# Antibody Edits at the Aromatic Pocket of a Bacterial Prolyl Isomerase

## The chemical problem

The target was a bacterial peptidyl-prolyl cis-trans isomerase, an enzyme that interconverts the cis and trans forms of peptide bonds preceding proline. Its site set a mixed problem. Tyr30, Phe52, Phe65 and Phe104 formed a greasy, aromatic pocket, with the acidic Asp48 close by. Around it, the loops at 45–46, 59–62 and 91–95 offered mainly polar side chains and exposed backbone. A binder therefore faced greasy, charged and polar surfaces within one footprint.

The binder was an antibody Fv with a heavy chain (HC) and a light chain (LC). Residues marked HC or LC belonged to the binder, unmarked ones to the target, and numbering ran sequentially along each chain. Structures and outcomes alike were computed predictions, with no experiment behind them.

Target sequence: MANPAQFSATDVVLGTGTEAASGKTATVTYTGWLYSDTATDHKGTQFDAGTFTFTLGQNQVIAGFEQGVLGMKVGGKRTLLIPSSMGYGATANGAIPANSGLVFDVALTAVQ

Starting antibody, the first template: VH: EVKLQESGGGLVQPGGSLKLSCATSGFSVSSTIIYWVRQTPEKRLEWVAYIAGSGGITYYPDTVKGRFTISRDNAKNTLYLQMSRLKSEDTAMYYCARDFMGYGLAYWGQGTTVTVSS VL: DIVLTQSPSSLSASLGDTITITCHASQNIGDYLSWYQQKPGNIPKLLIYKASVLFTGVPSRFSGSGSGTGFTLTISSLQPEDIATYYCQQLYGTTITFGGGTKLEIK

Folding the sequences together gives this model.
């Protein structure tokens, strides 16, 4: 499966509110795609979109997603490129193929 | 708001066919992983099909492979399960359910009942 | 297919009790196990994912633990609304399987 060469988190909108620091609970709105070598924005097959809440620093989501949200401020938006080693790894996870690189767009809506 | 609603269940004789629908709103069927899961009269939960993302890749367990076909109509935002050569063991409540980040089924429809009986 | 064996198949407990339900996987599945609650007459609800992470809105009296082949759901301070059947489910590899369920009743 196609993968980005390295992890990256690019700020699309800089937030001005509360920071998503380790130990904090973040609420995000996200869209996730499989990484594509051929799409100009690297957004291949979309596999999910939604809103959810998780606590940073507690391994509650894949490592690249947590790393990508860390340091965001409420109101911010990031695009994440996640290699499979920081994603779901070498094993398929249902319909997410083995060794999948990922792209996420993430908007941080609340920190508690 | 994410909503899923199944329809098309009913009584059918063994060997018969039935097509279930799953109407969705609040998301695009082409943008997520969606499952058909059934619950038998004995309350067992069994996966029977899934369709992955915008690529439309489909998967089935051996128990239904070759008899069931999952499909979708992106313009109607609707998922389908075509069932053929139905057996009494296919009697169940059929749910469509949407995956959450590859971790589990966080969104479920209300289900539609299929009864296979002579 | 990965077989998930739940234990017990049913149990009866008193309000305020702490109870445990186990789920054994026939092979190592890491932490790719989730728990569902299905109250009588209702659809299943996701409680726990990644073996131990509570889904949004789930009360803290629910907890999950385990990795590899052995997993536990614990409900502390049992409440009347906890009457339900509980299922484990794995999402390891390309196939999906559920445990047989554990029916919880309050006596």
């Amino acid at each position: 499966m196609a993968n980005p060469a390295q992890f990256s988190a690019t700020d699309v909108v800089l937030g001005t509110g509360t920071e998503a620091a380790s130990g904090k609970t973040a609420t995000v709105t996200y869209t996730g795609w499989l990484y594509s070598d051929t799409a100009t924005d690297h957004k291949g097959t979309q596999f999910d979109a939604g809103t959810f809440t998780f606590t940073l620093g507690q391994n509650q989501v894949i490592a690249g997603f947590e790393q990508g949200v860390l340091g965001m401020k409420v109101g911010g938006k990031r695009t994440l490129l996640i290699p499979s080693s920081m994603g779901y790894g070498a094993t398929a996870n249902g319909a997410i193929p083995a060794n999948s690189g990922l792209v996420f767009d993430v908007a941080l809506t609340a920190v508690q | 708001e994410v909503k899923l609603q199944e329809s098309g269940g009913g009584l059918v004789q063994p060997g018969g066919s039935l097509k279930l629908s799953c109407a969705t709103s609040g998301f695009s069927v082409s943008s997520t992983i969606i499952y058909w899961v059934r619950q038998t009269p004995e309350k067992r939960l069994e996966w029977v099909a899934y369709i992955a993302g915008s690529g439309g890749i489909t998967y089935y367990p051996d128990t239904v492979k070759g008899r069931f076909t999952i499909s979708r109509d992106n313009a109607k935002n609707t998922l389908y399960l075509q069932m053929s050569r139905l057996k009494s063991e296919d009697t169940a409540m059929y749910y469509c359910a949407r995956d959450f980040m590859g971790y589990g089924l966080a969104y479920w429809g209300q289900g539609t009942t299929v009864t296979v009986s002579s | 297919d990965i077989v998930l064996t739940q234990s017990p198949s049913s149990l009866s407990a008193s309000l305020g009790d702490t109870i445990t339900i186990t789920c054994h996987a026939s092979q190592n599945i890491g932490d790719y196990l989730s728990w569902y609650q299905q109250k009588p007459g209702n659809i299943p609800k996701l409680l726990i994912y990644k073996a131990s992470v509570l889904f949004t809105g789930v009360p803290s009296r629910f907890s999950g633990s385990g990795s590899g082949t052995g997993f536990t759901l614990t409900i502390s301070s049992l409440q009347p609304e906890d009457i339900a059947t509980y299922y484990c489910q794995q999402l390891y590899g390309t196939t999906i399987t559920f445990g047989g369920g554990t029916k919880l009743e309050i006596k």

## HC T32R, Y103S, Y107E and LC G93E

HC Thr32, in CDR-H1, lay lightly against Gln46 through Ala49. In CDR-H3, HC Tyr103 packed on Val61 and Tyr88 and its side chain hydrogen-bonded to the backbone of Ile62, while HC Tyr107 grazed Thr51. LC Gly93, in CDR-L3, paired backbone to backbone with Ala92 and Gly94. Per the model, the four edits together probably impaired recognition of the target severely, and the template stood. The complex could not be placed with confidence, so no new contacts could be read. Three of the four edits introduced a charged side chain, which may have contributed.

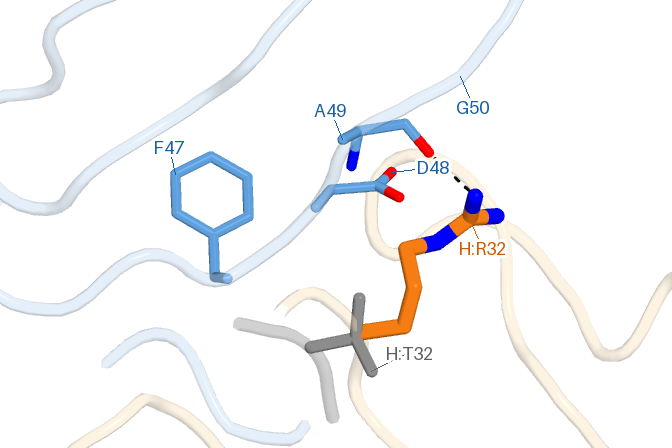
Close-up of HC T32R near target residues Phe47, Asp48, Ala49 and Gly50, with the old side chain in gray, the new one in orange and the target in blue. The close-ups each come from a single predicted structure, whose polar contacts are dashed; the description keeps to bonds found in a majority of the models.

## HC M101A and LC Y92Q

HC Met101, in CDR-H3, filled the pocket, packing on Tyr30, Phe52, Phe65 and Phe104, while its backbone hydrogen-bonded to Asp48 and Tyr88. LC Tyr92, in CDR-L3, packed on Thr91. In the event of this pair of edits, affinity for the target would probably decrease by a wide margin; the template was retained. The predicted pose was again unreliable. Alanine is much smaller than methionine, and an underfilled pocket is a plausible cause, though LC Y92Q was not separated from it.

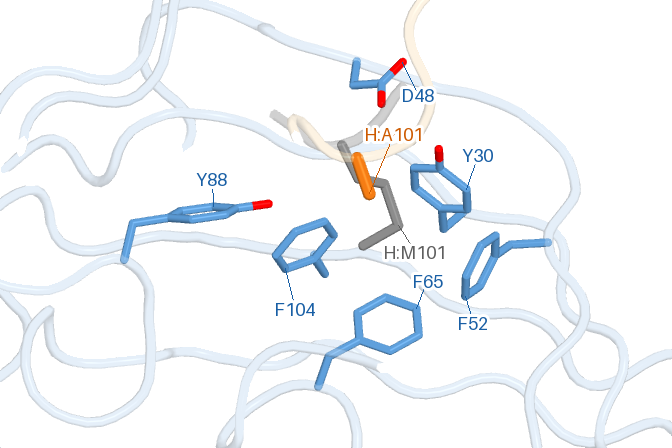
Close-up of HC M101A with target residues Tyr30, Asp48, Phe52, Phe65, Tyr88 and Phe104.

## HC I33R and G55I

HC Ile33, in CDR-H1, packed on Phe47 and Ala95. HC Gly55, in CDR-H2, only skimmed Thr45. In simulations of the complex, the I33R/G55I variant was predicted to bind less favorably than the template, which was kept. The model offered no dependable placement for either new side chain. Arginine probably suited the nonpolar surroundings of HC Ile33 poorly, being charged and long.

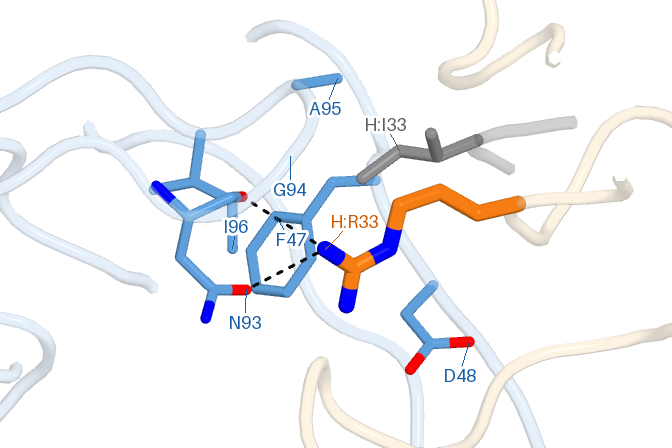
Close-up of HC I33R with target residues Phe47, Asp48, Asn93, Gly94, Ala95 and Ile96.

## HC F100M and Y103H

Both edits fell in CDR-H3. HC Phe100 packed on Phe52, and HC Tyr103 made the Val61, Tyr88 and Ile62 contacts already described. Per the model, the pair probably impaired recognition of the target, and neither edit was carried forward. Without a trustworthy pose, the new contacts stayed unknown, and the cause could not be assigned to either edit.

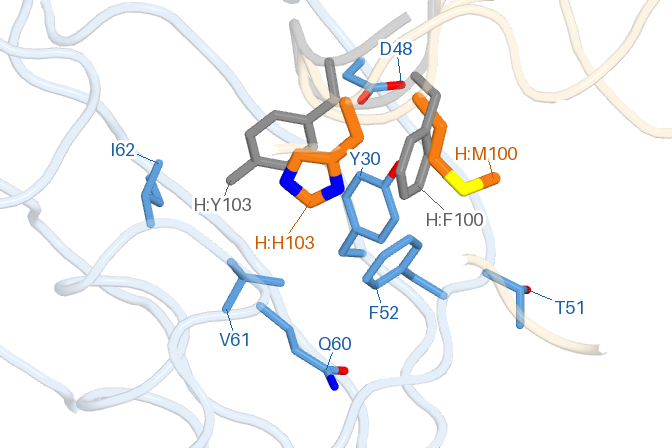
Close-up of HC Y103H and F100M with target residues Tyr30, Asp48, Thr51, Phe52, Gln60, Val61 and Ile62.

## HC Y103E and LC G93H

The same HC Tyr103 was changed again, now alongside LC Gly93 with its backbone pairing to Ala92 and Gly94. In the event of these edits, affinity for the target would probably decrease greatly, so the template was unchanged. The interface could not be modelled confidently. A negative charge beside Val61 was a likely burden, but LC G93H may have shared the blame.

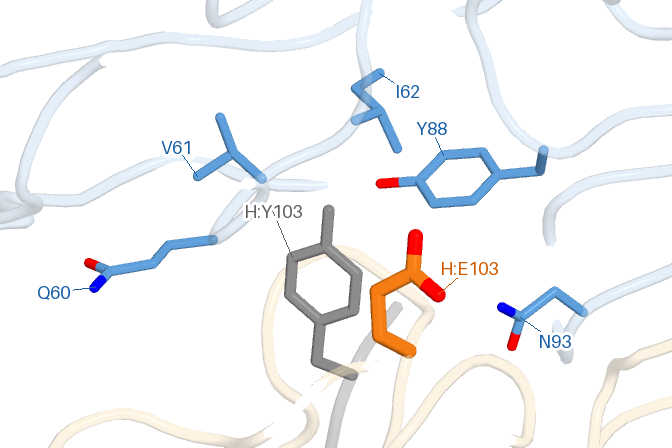
Close-up of HC Y103E with target residues Gln60, Val61, Ile62, Tyr88 and Asn93.

## HC Y103L and LC Y32W

HC Tyr103 still held its packing and its side-chain hydrogen bond to Ile62. LC Tyr32, in CDR-L1, packed on Asn93. In simulations of the complex, the Y103L/Y32W variant was predicted to bind far more favorably than the template and replaced it. HC Leu103 kept only Val61, whereas LC Trp32 reached both Tyr88 and Asn93. HC Met101 gained Val61 but lost Phe104, and LC Tyr92 gained a hydrogen bond to Thr91. The larger aromatic surface of tryptophan may have outweighed the lost tyrosine contacts, although the edits were not tested apart.

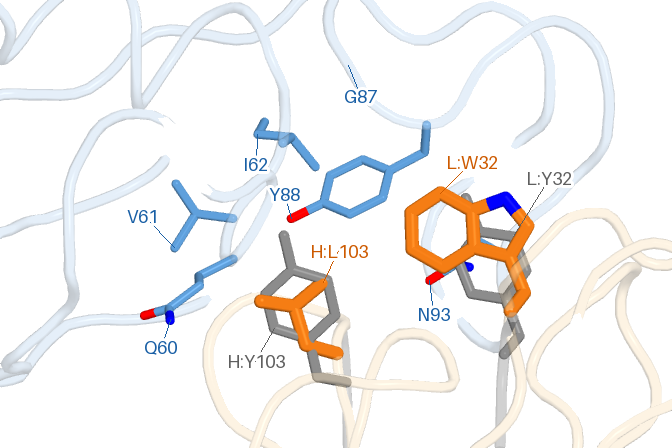
Close-up of HC Y103L and LC Y32W with target residues Gln60, Val61, Ile62, Gly87, Tyr88 and Asn93.

## LC Y49R and T94S

LC Tyr49, a framework residue, packed on Gln60 and hydrogen-bonded to its backbone. LC Thr94, in CDR-L3, packed on Ala92. Per the model, this pair probably impaired recognition of the target, and the template remained. LC Arg49 kept the hydrogen bond but not the packing, and LC Ser94 merely grazed Ala92 and Gly94. HC Met101 exchanged Val61 for Phe104. Reduced packing on the light-chain side was a plausible reason.

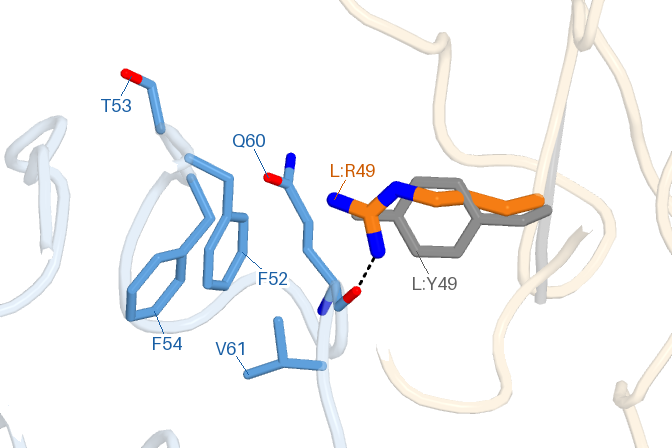
Close-up of LC Y49R with target residues Phe52, Thr53, Phe54, Gln60 and Val61.

## HC T32P and LC Y92H

HC Thr32 brushed Phe47 and Asp48, while LC Tyr92 packed on and hydrogen-bonded to Thr91. In the event of these edits, affinity for the target would probably stay put, and the template was not replaced. HC Pro32 held no lasting contact, and LC His92 kept the packing without the hydrogen bond. HC Ser31 and Ser54 also lost contacts with Gln46. Relief of the like-charge approach between HC Asp99 and Asp48 may have offset those losses.

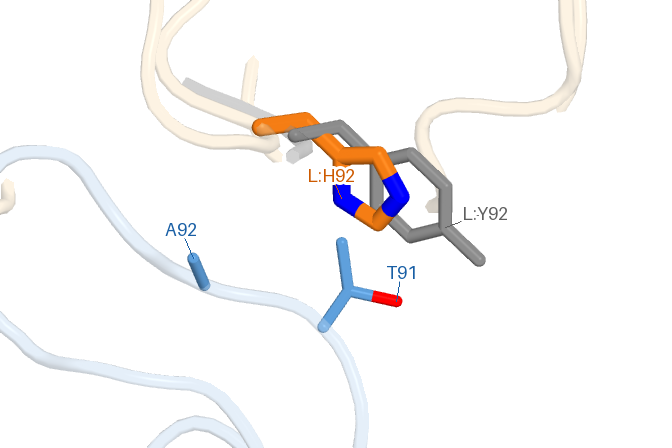
Close-up of LC Y92H with target residues Thr91 and Ala92.

## HC S54H and LC T94I

HC Ser54, in CDR-H2, bonded to the backbone of Gln46 through both its own backbone and its side chain. LC Thr94 packed on Ala92. In simulations of the complex, the S54H/T94I variant was predicted to bind less favorably than the template, which stayed in place. HC His54 touched only Thr45, lightly, and LC Ile94 fitted loosely against Ala92 and Gly94. HC Met101 also lost Val61. The bulkier histidine probably cost the hydrogen bonds to Gln46.

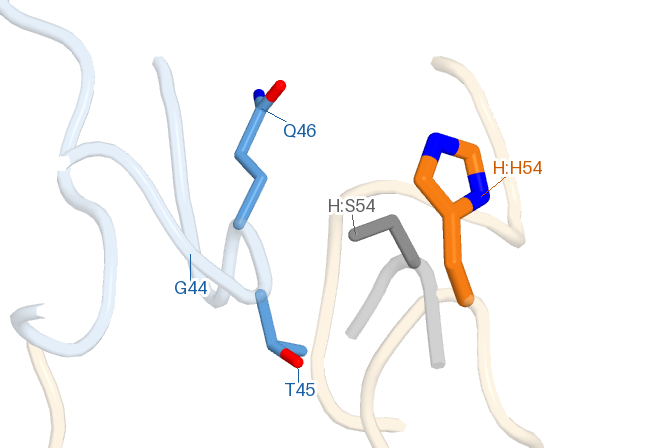
Close-up of HC S54H with target residues Gly44, Thr45 and Gln46.

## HC S31N and LC Y49H

HC Ser31, in CDR-H1, packed on and hydrogen-bonded to Gln46 and paired with the backbone of Asp48. LC Tyr49 had its packing and hydrogen bond at Gln60. Per the model, the two edits probably impaired recognition of the target badly, and neither was kept. Both new residues still packed, but each lost a side-chain hydrogen bond. LC Lys50 left Asn59, LC Tyr92 lost its bond to Thr91, and HC Met101 gained Phe104. Fewer polar contacts were a likely cause, though the size of the drop was not fully explained.

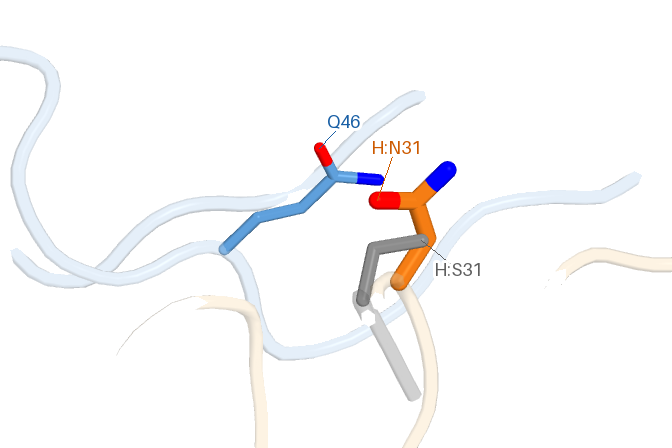
Close-up of HC S31N with target residue Gln46.

## LC V53S and T94E

LC Val53, in CDR-L2, packed on Gln60, and LC Thr94 on Ala92. In the event of these edits, affinity for the target would probably hold steady; the template was left as it was. LC Ser53 and Glu94 kept the same packing partners, and only the contact of LC Lys50 with Asn59 disappeared. Preserved packing was consistent with the small effect.

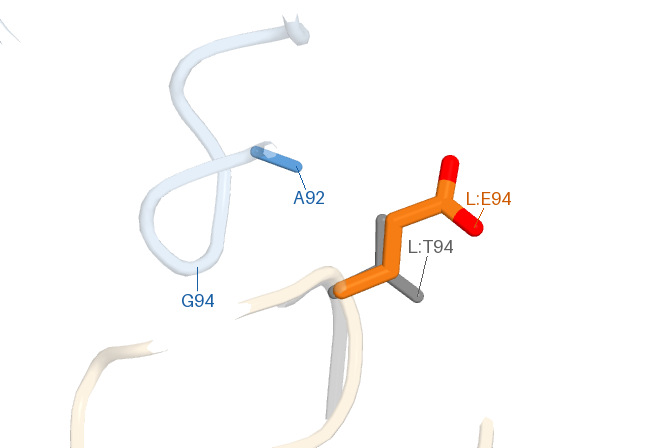
Close-up of LC T94E with target residues Ala92 and Gly94.

## HC S31Y, R98W, F100M and LC T94H

HC Arg98, in CDR-H3, formed a salt bridge with Asp48 and hydrogen-bonded to the backbone of Ala49. HC Ser31 contacted Gln46 and Asp48, HC Phe100 packed on Phe52, and LC Thr94 packed on Ala92. In simulations of the complex, this variant was predicted to bind less favorably than the template, which was retained. HC Trp98 packed on Gly50 instead, HC Met100 still packed on Phe52, HC Tyr31 paired with Ala49, and LC His94 gained a bond to the backbone of Gly94. Losing the only salt bridge to Asp48 may have outweighed these gains.

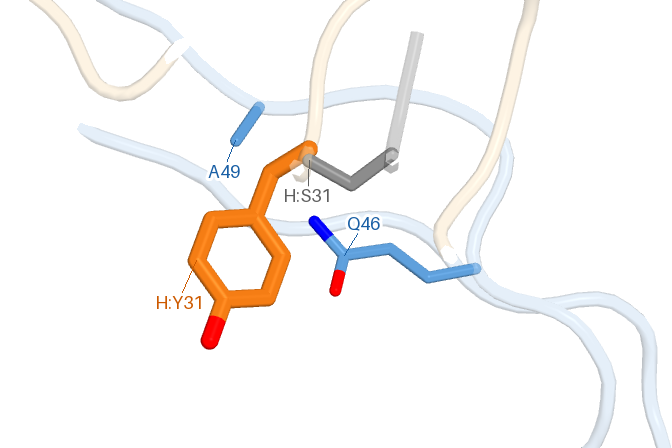
Close-up of HC S31Y with target residues Gln46 and Ala49.

## HC Y50R, L103I and LC L91R, T94I

HC Tyr50, in CDR-H2, packed on Gly94 and Ala95 and hydrogen-bonded to the backbone of Gly94. HC Leu103 packed on Val61, LC Leu91 made a backbone hydrogen bond to Asn93, and LC Thr94 packed on Ala92. Per the model, the four edits probably impaired recognition of the target drastically, and none was adopted. No pose emerged that could support a contact analysis. Two added arginines, with no acidic partner evident there, may have been costly.

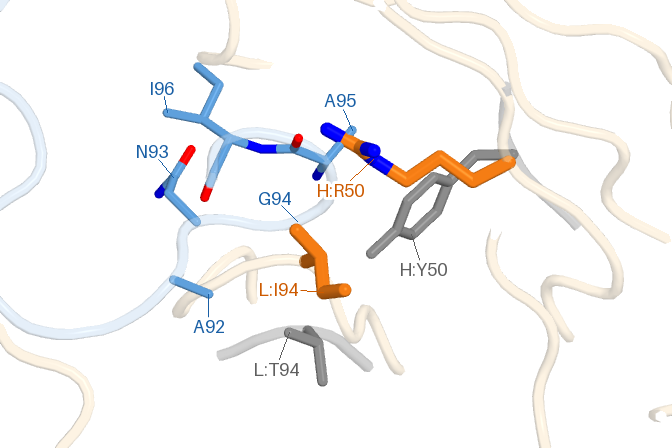
Close-up of HC Y50R and LC T94I, with the variant laid onto the earlier design's pose, near target residues Ala92, Asn93, Gly94, Ala95 and Ile96.

## HC T32A, Y50N, L103Y and LC Y49R

The template's HC Thr32 made only light contact, HC Tyr50 held Gly94 and Ala95, HC Leu103 packed on Val61, and LC Tyr49 engaged Gln60. In the event of these edits, affinity for the target would probably increase, and the variant became the template. HC Asn50 only skimmed Ala95, and HC Ala32 changed little. HC Tyr103, however, packed on Phe52 and Val61 and bonded to the backbone of Ile62, while LC Arg49 packed on Phe52 and kept its bond to Gln60. These combined packing and polar contacts probably compensated for the losses at HC 50.

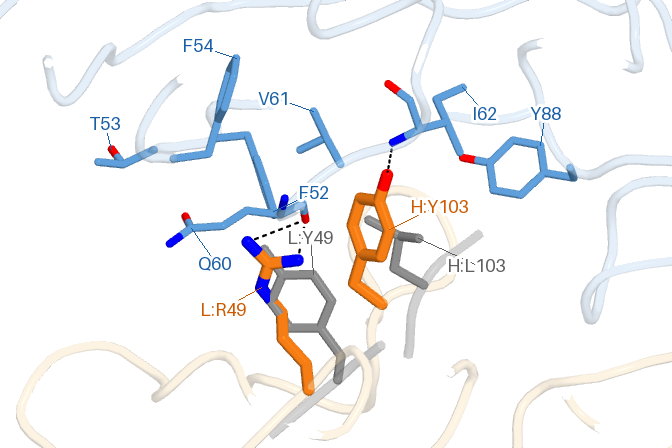
Close-up of HC L103Y and LC Y49R with target residues Phe52, Thr53, Phe54, Gln60, Val61, Ile62 and Tyr88.

## HC A52P, S54P, G102P and LC K50R

HC Ala52 lay lightly by Gln46, Phe47 and Ala95, and HC Ser54 gripped Gln46 through backbone and side chain. HC Gly102 brushed Asn93, and LC Lys50 packed on Asn59 and Gln60. In simulations of the complex, this variant was predicted to bind far less favorably than the template, which was unchanged. The model settled on no credible interface. Proline restricts the backbone and limits its hydrogen bonding, a probable handicap at HC Ser54.

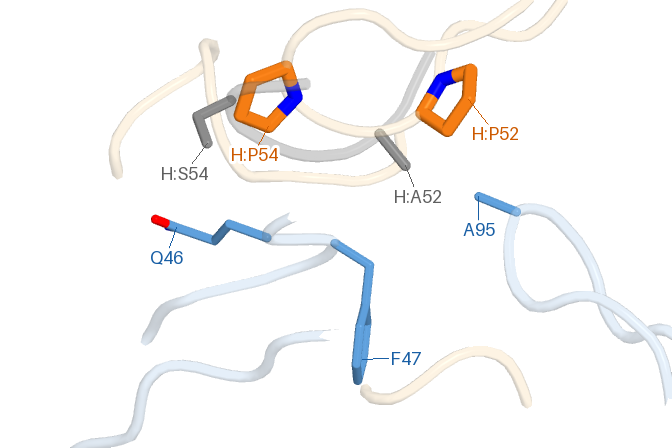
Close-up of HC S54P and A52P with target residues Gln46, Phe47 and Ala95.

## HC Y35L and LC L91V

HC Tyr35, in CDR-H1, barely met Gly94 and Ala95, and LC Leu91 made its backbone hydrogen bond to Asn93. Per the model, the pair probably enhanced recognition of the target, and both edits entered the template. HC Leu35 had no lasting target contact, while LC Val91 packed on Asn93 in place of the hydrogen bond. These contacts did not clearly explain the gain.

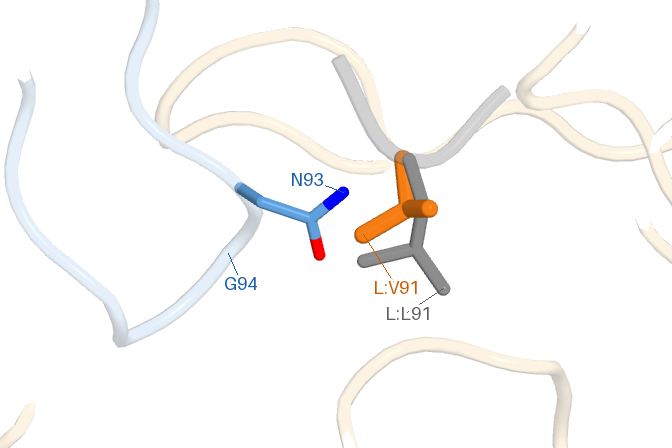
Close-up of LC L91V with target residues Asn93 and Gly94.

## HC N50T and LC R49K

HC Asn50 rested lightly by Gly94 and Ala95. LC Arg49 packed on Phe52 and hydrogen-bonded to the backbone of Gln60. In the event of these edits, affinity for the target would probably decrease sharply, and the template stood. HC Thr50 lost its contact, and LC Lys49 only grazed Phe52, Thr53 and Gln60. HC Ile57 left Ala95, and HC Met101 left Phe52. Lysine kept the positive charge, so charge alone probably did not account for arginine's role.

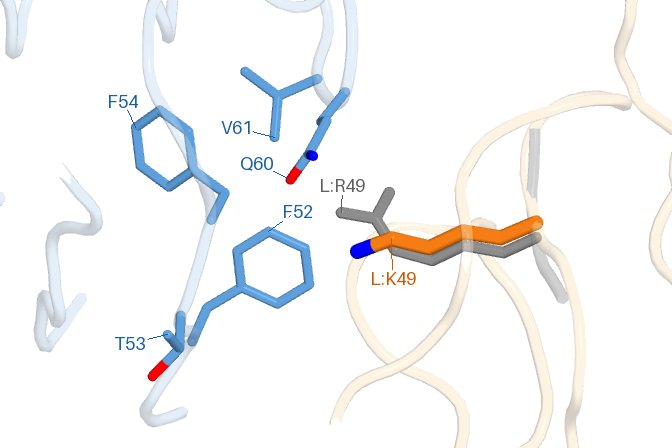
Close-up of LC R49K with target residues Phe52, Thr53, Phe54, Gln60 and Val61.

## The final template

The best design overall was the HC Y35L/LC L91V variant, predicted to bind far better than the starting antibody. It differed from the start by HC T32A, Y35L and Y50N and LC Y32W, Y49R and L91V; HC 103 had returned to tyrosine.

Final antibody: VH: EVKLQESGGGLVQPGGSLKLSCATSGFSVSSAIILWVRQTPEKRLEWVANIAGSGGITYYPDTVKGRFTISRDNAKNTLYLQMSRLKSEDTAMYYCARDFMGYGLAYWGQGTTVTVSS VL: DIVLTQSPSSLSASLGDTITITCHASQNIGDWLSWYQQKPGNIPKLLIRKASVLFTGVPSRFSGSGSGTGFTLTISSLQPEDIATYYCQQVYGTTITFGGGTKLEIK

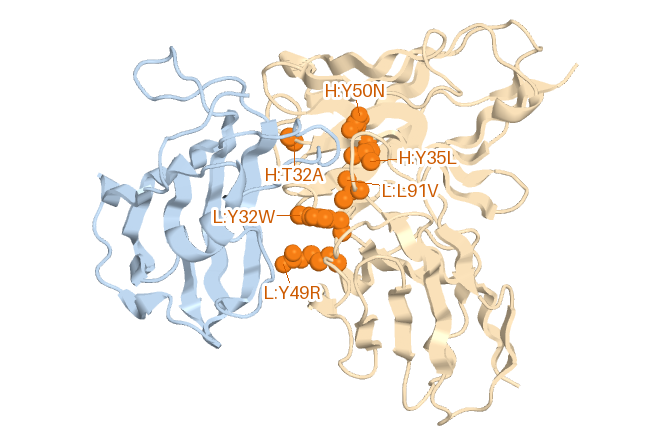
The whole final complex, with the target in pale blue, the binder in pale orange and the side chains that differ from the start as orange spheres.

## What this target wants from a binder

The predictions favored a long, greasy side chain in the aromatic pocket, the role of HC Met101, with HC Phe100 beside it on Phe52. At HC 103 they favored tyrosine, which combined packing with a bond to the backbone of Ile62. Leucine was tolerated there in one improved variant, while serine, histidine, glutamate and isoleucine appeared only in losing combinations. HC Arg98 was best left to answer Asp48, and small serines at HC 31 and 54 to hold the loop at Gln46.

On the light chain, the predictions favored a broad aromatic at 32, against Tyr88, and arginine at 49, although arginine there had lost when paired with LC T94S. LC Gly93 was probably best left alone. Positions such as HC 32 and LC 94 seemed more permissive, but not to every change.

The patterns to avoid were charge against the nonpolar patches, a shortened pocket residue, and proline or bulk where CDR-H2 meets Gln46. Because every variant combined edits, these remained leanings of the model, not isolated effects.